Mutating a nanobody against a DUF2442 domain-containing protein

The target is a DUF2442 domain-containing protein, or possibly one domain of it: MNTLAIKFDDHAVDVSFTKTSLHFVLADGREISAPLEWFPRLRDATDDERKNWRFIGNGLGVHWSKIDEDVSVKALMKGTD

The binder is a 125-residue nanobody that starts as: QVQLQESGGGLVQAGGSLRLSCAASGRTDDTYIMGWFRKAPGKEREFVAAINWIIDSTYYADSVKGRFAFSRDNAKNTVYLQMNSLKPEDTAVYYCVASRGFSFSGFREGDNNYWGQGTQVTVSS

Co-folded model of the target and the binder:
Amino acid sequence: MNTLAIKFDDHAVDVSFTKTSLHFVLADGREISAPLEWFPRLRDATDDERKNWRFIGNGLGVHWSKIDEDVSVKALMKGTD
Amino acid sequence: QVQLQESGGGLVQAGGSLRLSCAASGRTDDTYIMGWFRKAPGKEREFVAAINWIIDSTYYADSVKGRFAFSRDNAKNTVYLQMNSLKPEDTAVYYCVASRGFSFSGFREGDNNYWGQGTQVTVSS
């Protein structure tokens, strides 16, 4: 009997911004939006600062070098504190 | 609640080494960043080192880079700070800190952090 296996992959493959949100696309096709209010450095950053990012942990996190900020994508999926 | 217990502090001569340990207990399943701060007399509390469990990223203050090394034992929920080439300026109470947040700036700025009671490190000249 063949069973469909759902493969979750929490690695981000894209990062973008709306006016109010930080947005991630994950390798398994899920998308996460989080309020920019949760990330004061990103909320207050210029477009140049926001676009200057790289993946860390093979996409489990993102680093913005100009504002020295890291965001953990997997931690976001568990919710805010 | 997360409880943090530091150990390994003490008196050491300049140039010497110490290893600090911090054991975490309680609800540790959502503490994604752990690290160390220190407070010296007459100075503000300062960041020393941290690790993010999820992305395996390690951070160091400039004043300790190359001299201090962070490591962990996932099985014991314990982090270590190996302090080498110690200087009198490293004299401080060292606090283990843990955060439930998902950003490094949140950890560094102290929001939602859990703190240990501290362990004294004294470096004599």

The target's site combines a strand surface (including I56, L60, H63 and the acidic run D68, E69, D70, followed by V71 and S72) with mostly helical stretches at W38 to R41 and K74 to K78. Numbering is sequential along each chain, not by an antibody scheme, and residues below are the binder's unless marked as the target's. All structures and binding effects here come from computation, not measurement. Each candidate is made from and compared with the incumbent, the best design so far.

1. In CDR2, I54 rests on target K74 and S57 grazes target D70; in CDR3, R108 forms a salt bridge with target D68 near the like-charged target R41. Can you tell me whether binding gets worse or better with I54D, S57Y and R108L? Prediction: Worse, most likely. The binder cannot be placed reliably, so its new contacts are unknown. Losing a nonpolar contact or the salt bridge could be responsible.

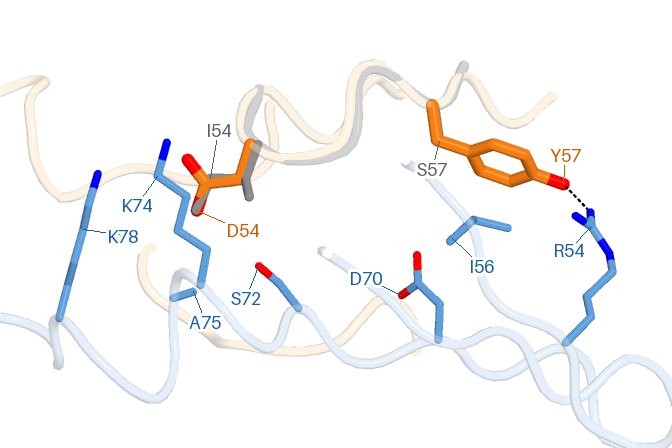
I54D and S57Y near target D70 and K74, with old side chains gray, new ones orange and target residues blue. Only one of the repeated predictions is pictured each time, with dashes for its possible hydrogen bonds; only those that persist from model to model count as bonds in the text.

2. I55 lies against target I56 and L60, S57 grazes target D70, and S105 touches target R41 and hydrogen-bonds to target E69. Do I55L, S57R and S105I disrupt association with the target? Prediction: No, association is greatly promoted, and this becomes the incumbent. L55 additionally reaches target S72. R57 meets target I56 and forms a salt bridge with target D70, despite the nearby positive target R54. I105 packs against target R41, D68 and E69, keeping the backbone bond, while S103 gains a hydrogen bond to target E69. Charge pairing and fuller packing probably help, though their shares are unknown.

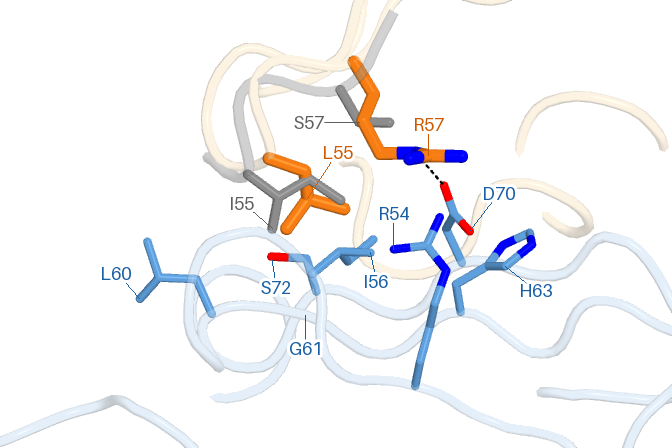
I55L and S57R beside target I56, L60, D70 and S72.

3. S99 in CDR3 has no lasting contact with the target. Is binding worse or better with S99G? Prediction: Better, and the mutation is kept. Glycine makes no steady contact either, and I54 loses a contact with target L60, so contacts do not explain the gain. Perhaps glycine lets the loop bend more comfortably.

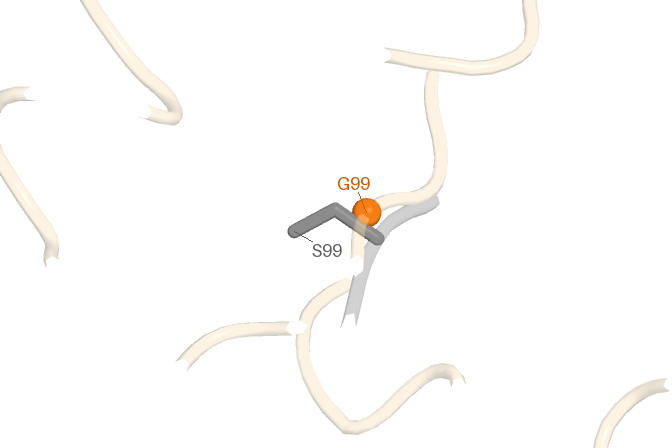
S99G, with no target residue close enough to draw.

4. In CDR3, G101 brushes target S72 and A75, while F104 bonds through its backbone to target E69 and D70 and leans on the latter. Does the G101A, F104L candidate outperform the incumbent? Prediction: No, it underperforms. L104 keeps those contacts and S103 gains target V71, but A101 has no steady contact, R100 loses target G79 and F102 loses target F39. This suggests a shifted loop, which either mutation could cause.

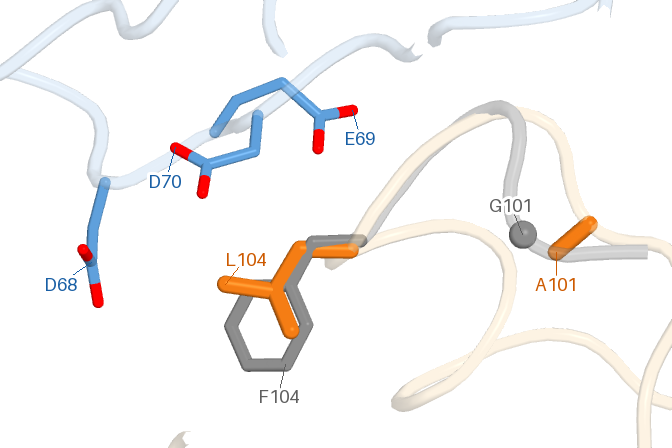
F104L and G101A with target D68, E69 and D70.

5. I105 in CDR3 sits against target R41, D68 and E69. Does I105F make the association less stable? Prediction: Yes, it becomes less stable. F105 keeps the backbone bond to target E69 but packs only against target R41. F102 loses target W38 and F39, and I54 trades target A75 for target L60. The ring is probably too bulky, unsettling its neighbors.

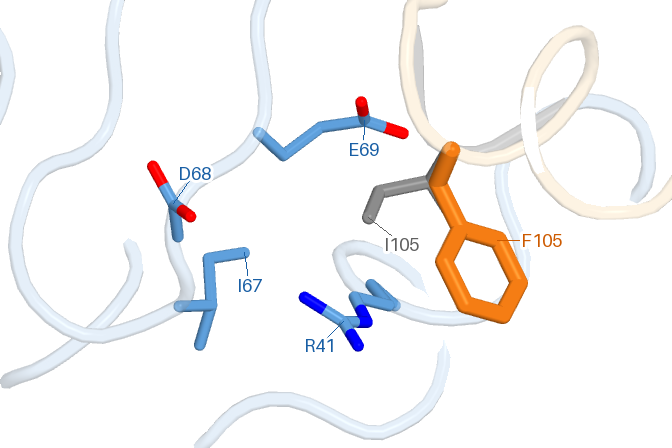
I105F among target R41, I67, D68 and E69.

6. In CDR3, R100 touches target G79 and hydrogen-bonds to its backbone, while D111 has no steady partner. I need a binder at least as good as the incumbent: does R100S with D111R clear that bar? Prediction: Yes, and surpasses it, so both are carried forward. S100 only skims target A75, and R111 skims target W38 and P40. Elsewhere D30 gains target K78, Y32 gains target K74, and R57 hydrogen-bonds to target H63. I54 leaves target A75, and the salt bridges from R108 and E109 to target D68 and R41 disappear. The benefit seems indirect and cannot be assigned to either mutation.

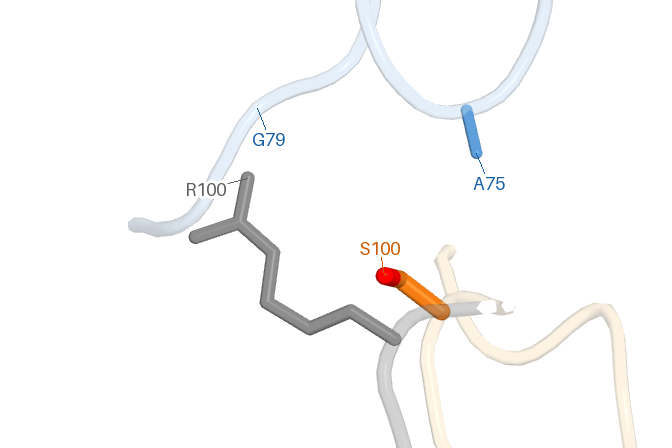
R100S near target A75 and G79.

7. F104 lies along target E69 and D70, and R111 skims target W38 and P40. Can you tell me whether binding gets worse or better with F104V and R111W? Prediction: Worse, most likely. V104 preserves the strand contacts and W111 settles against target W38, but R57 loses its bond to target H63. The missing ring at 104 or the replacement of charge with bulk at 111 may be the cost.

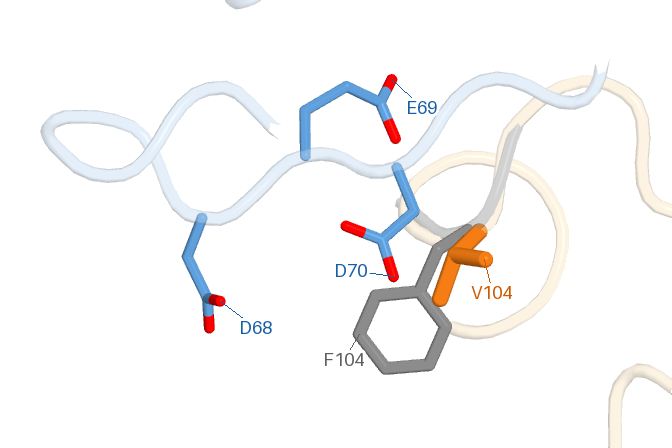
F104V beside target D68, E69 and D70.

8. F104 makes backbone hydrogen bonds to target E69 and D70 and rests on the latter. Does F104Y disrupt association? Prediction: No, association is essentially unaffected, and the incumbent stays. Y104 makes the same contacts, so the added hydroxyl appears tolerated. Y32 loses target K74 and R57 its bond to target H63, suggesting that neither contact is decisive.

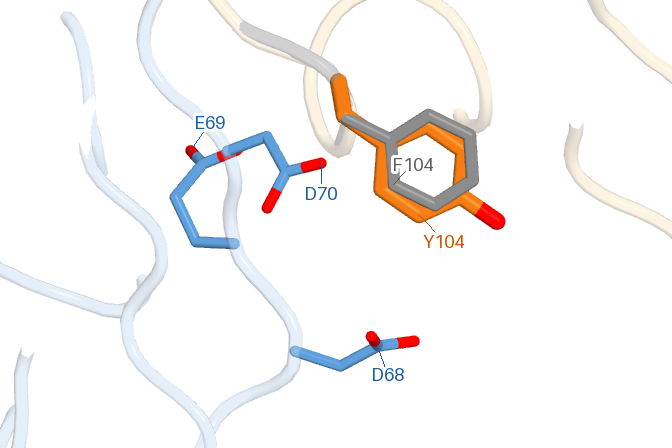
F104Y beside target D68, E69 and D70.

9. L55 contacts target I56, L60 and S72, and I105 contacts target R41 and E69. Is binding worse or better with the reversions L55I and I105S? Prediction: Much worse. I55 misses target S72. S105 regains its side-chain bond to target E69 while S103 loses its own, and R57 and F104 lose packing against target I56 and D70, respectively. Since R57 is still present, its charge appears insufficient: L55, I105 or both matter.

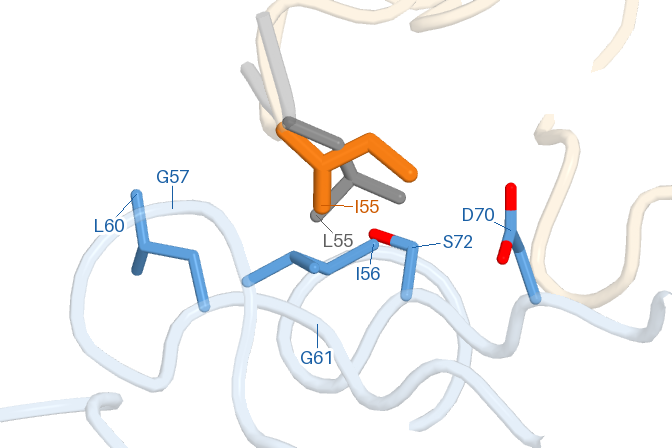
L55I near target I56, L60 and S72.

10. Y32 in CDR1 lies across target K74, A75 and K78, while S103 in CDR3 touches target F39 and hydrogen-bonds to target E69. Does the Y32Q, S103I candidate outperform the incumbent? Prediction: No, it underperforms by a wide margin. No dependable bound arrangement emerges. Glutamine lacks the ring that covers the helix, and isoleucine adds bulk while removing a hydroxyl; either could explain the loss.

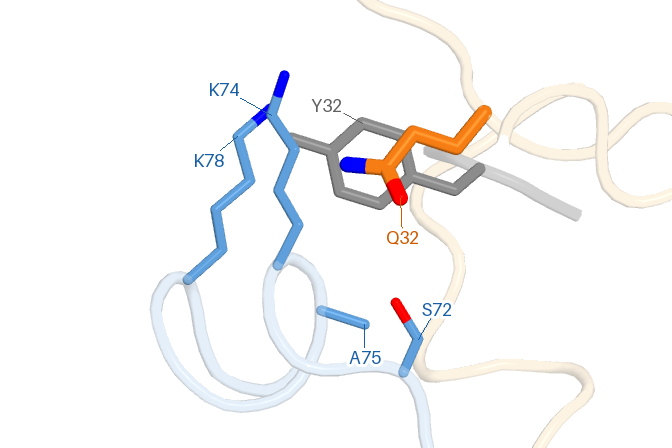
Y32Q near target K74, A75 and K78.

11. L55 in CDR2 covers target I56 and L60 and reaches target S72. Does L55T make the association less stable? Prediction: Yes, far less stable. The binder's position becomes too uncertain to read contacts. Threonine is shorter and more polar than leucine or isoleucine, so it probably covers this hydrophobic patch poorly.

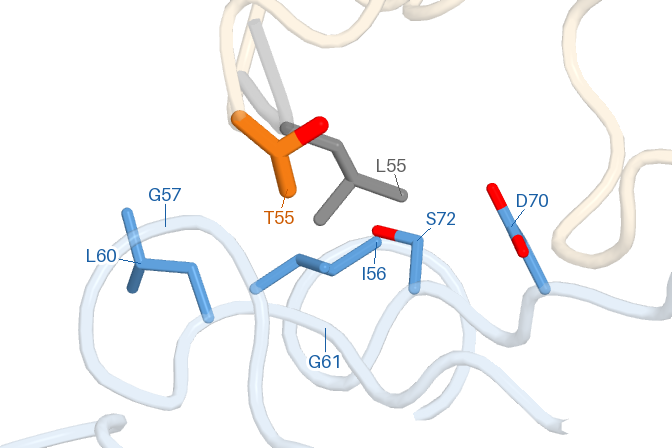
L55T near target I56, L60 and S72.

12. S100 in CDR3 has only glancing contact with target A75. I need to match the incumbent at least: does S100E clear that bar? Prediction: No, it falls short. E100 brushes target A75 and G79, and D30 loses target K78. A negative charge may suit this spot poorly, though the contacts say little. Arginine also belongs to an earlier design with weaker predicted binding, so length may matter too.

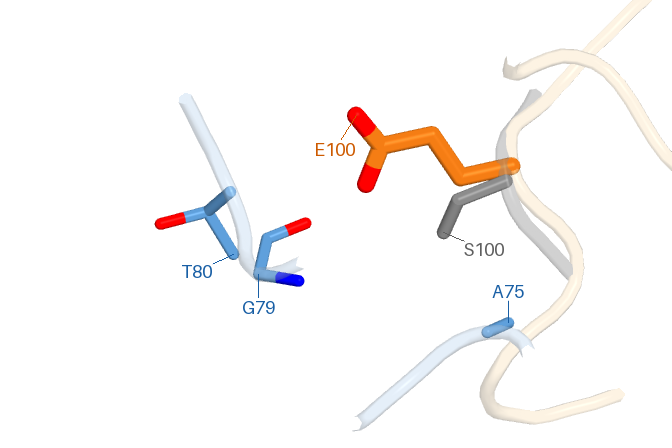
S100E near target A75, G79 and T80.

13. I54 touches target K74, and R57 engages target I56, H63 and D70. F102 in CDR3 nests among target W38, F39, A75 and L76, with a backbone bond to target S72. Can you tell me whether binding gets worse or better with I54H, R57T and F102I? Prediction: Worse, most likely. H54 keeps target K74, but T57 forms neither the salt bridge nor the hydrogen bond, I102 misses target W38, and D30 loses target K78. Shorter reach at 57 or 102 is a plausible cause.

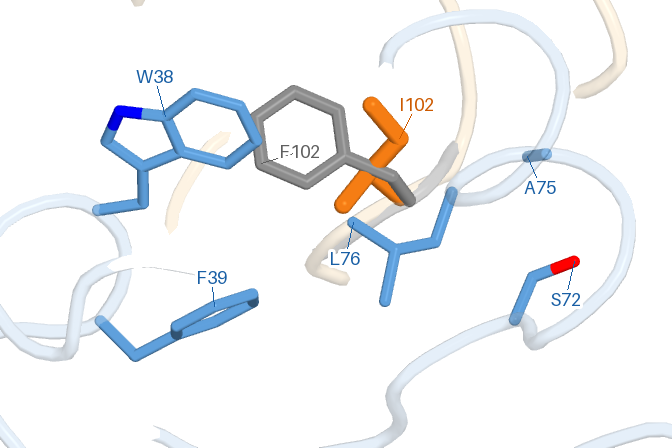
F102I among target W38, F39, A75 and L76.

14. G101 lightly meets target S72 and A75, as R111 does target W38 and P40. Do G101A and R111W disrupt association? Prediction: Yes, severely. A101 grazes only target A75, and W111 rests on target W38. R57 gains packing against target D70 but loses its bond to target H63, while D30 and Y32 lose target K78 and K74, respectively. These modest shifts hardly explain so large a drop. The same mutations appear in candidates 4 and 7, so those losses need not come from position 104.

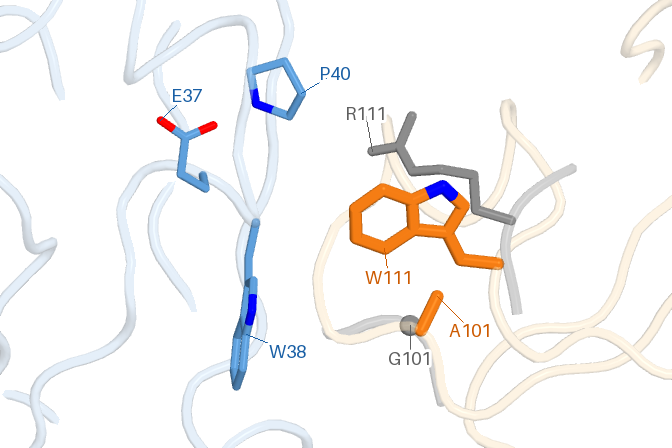
R111W and G101A with target E37, W38 and P40.

15. R57 pairs with target D70 and contacts target I56 and H63, while I105 lies against target R41 and E69. Is binding worse or better with R57Y and I105S? Prediction: Much worse. Y57 engages only target H63, and S105 hydrogen-bonds to target E69 without isoleucine's packing. Y32, L55 and S103 lose target K74, S72 and E69, respectively. R108 regains target D68 and N112 meets target D81, apparently too little to replace the lost charge pair and packing.

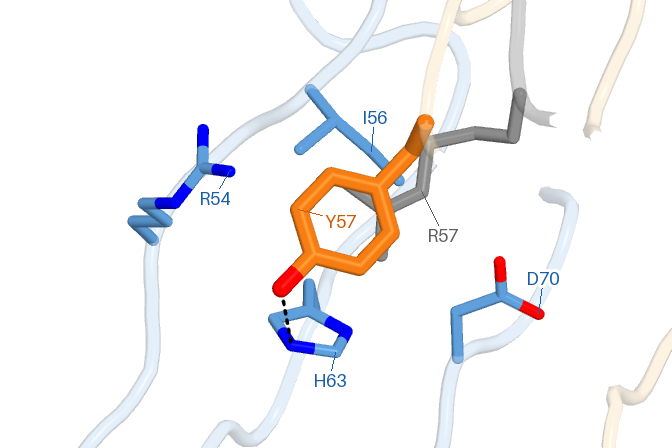
R57Y among target R54, I56, H63 and D70.

16. Y59 in CDR2 touches and hydrogen-bonds to target D70, which F104 also contacts. Does the Y59V, F104H candidate outperform the incumbent? Prediction: No, it greatly underperforms. H104 retains the strand contacts, whereas V59 has no steady hold on the target. R57 adds a salt bridge to target D68 and packing against target D70, and F102 reaches target D81. Losing the tyrosine seems the likelier cause, although histidine may contribute.

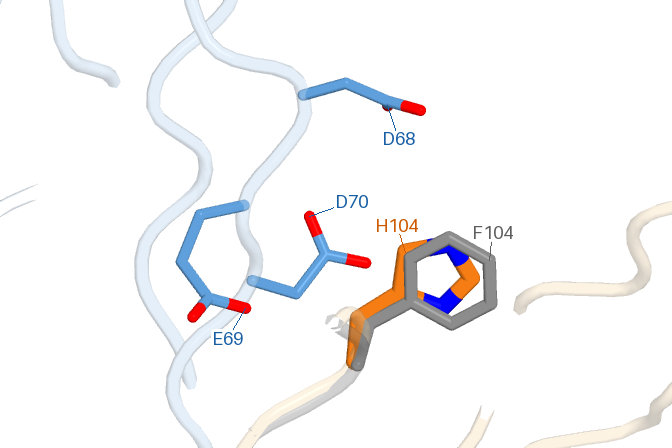
F104H beside target D68, E69 and D70.

17. D29 in CDR1 grazes target K78, R57 pairs with target D70, and F102 sits among target W38, F39, A75 and L76. Do D29E, R57Y and F102V make the association less stable? Prediction: Yes, much less stable. The model offers no trustworthy complex to inspect. Tyrosine cannot form the salt bridge and valine probably underfills the hydrophobic pocket, but no mutation is isolated here.

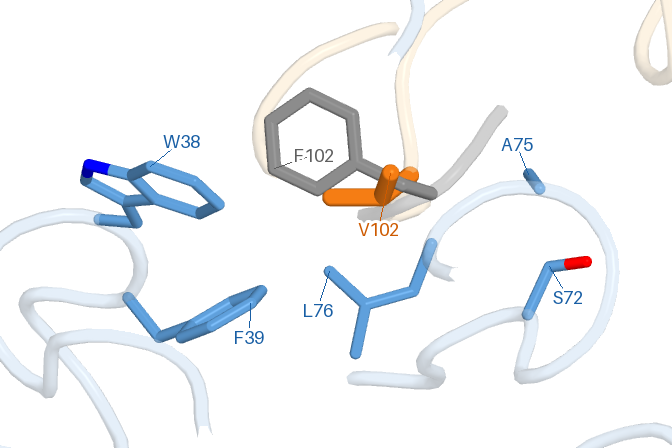
F102V among target W38, F39, A75 and L76.

The best design is candidate 6, which carries I55L, S57R, S99G, R100S, S105I and D111R and is predicted to bind far better than the start: QVQLQESGGGLVQAGGSLRLSCAASGRTDDTYIMGWFRKAPGKEREFVAAINWILDRTYYADSVKGRFAFSRDNAKNTVYLQMNSLKPEDTAVYYCVAGSGFSFIGFREGRNNYWGQGTQVTVSS

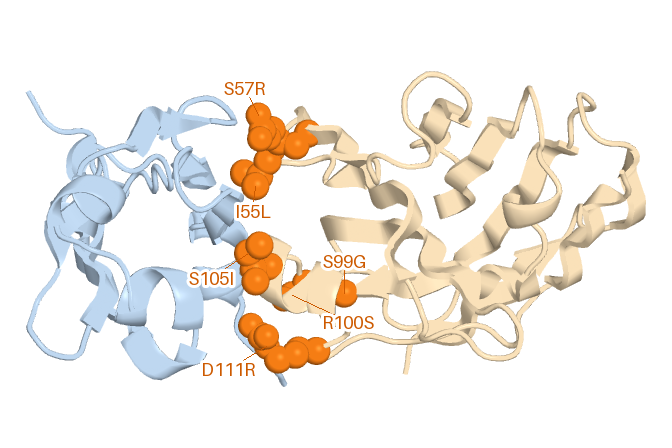
The final complex, with the target pale blue, the binder pale orange and side chains that differ from the start as orange spheres.

The predictions favor a binder that covers the target's hydrophobic patches while bonding to its acidic strand. In CDR2, that means leucine at 55 over target I56 and L60, with arginine at 57 and tyrosine at 59 engaging target D70. In CDR3, it means phenylalanine at 102 in the pocket by target W38, serine at 103 bonding to target E69, phenylalanine or tyrosine at 104 with its backbone paired to the strand, and isoleucine at 105. Y32 covers the target helix, and the small G99, S100 and G101 may help shape CDR3. Single mutations support the choices at 55, 99, 100, 104 and 105; the rest depend on modelled contacts and combined changes.

The predictions disfavor threonine at 55, glutamate at 100 and phenylalanine at 105. Less certainly, they argue against serine at 105, removing the charge at 57, shrinking the aromatics at 32, 59 or 102, and adding bulk at 101, 103 or 111.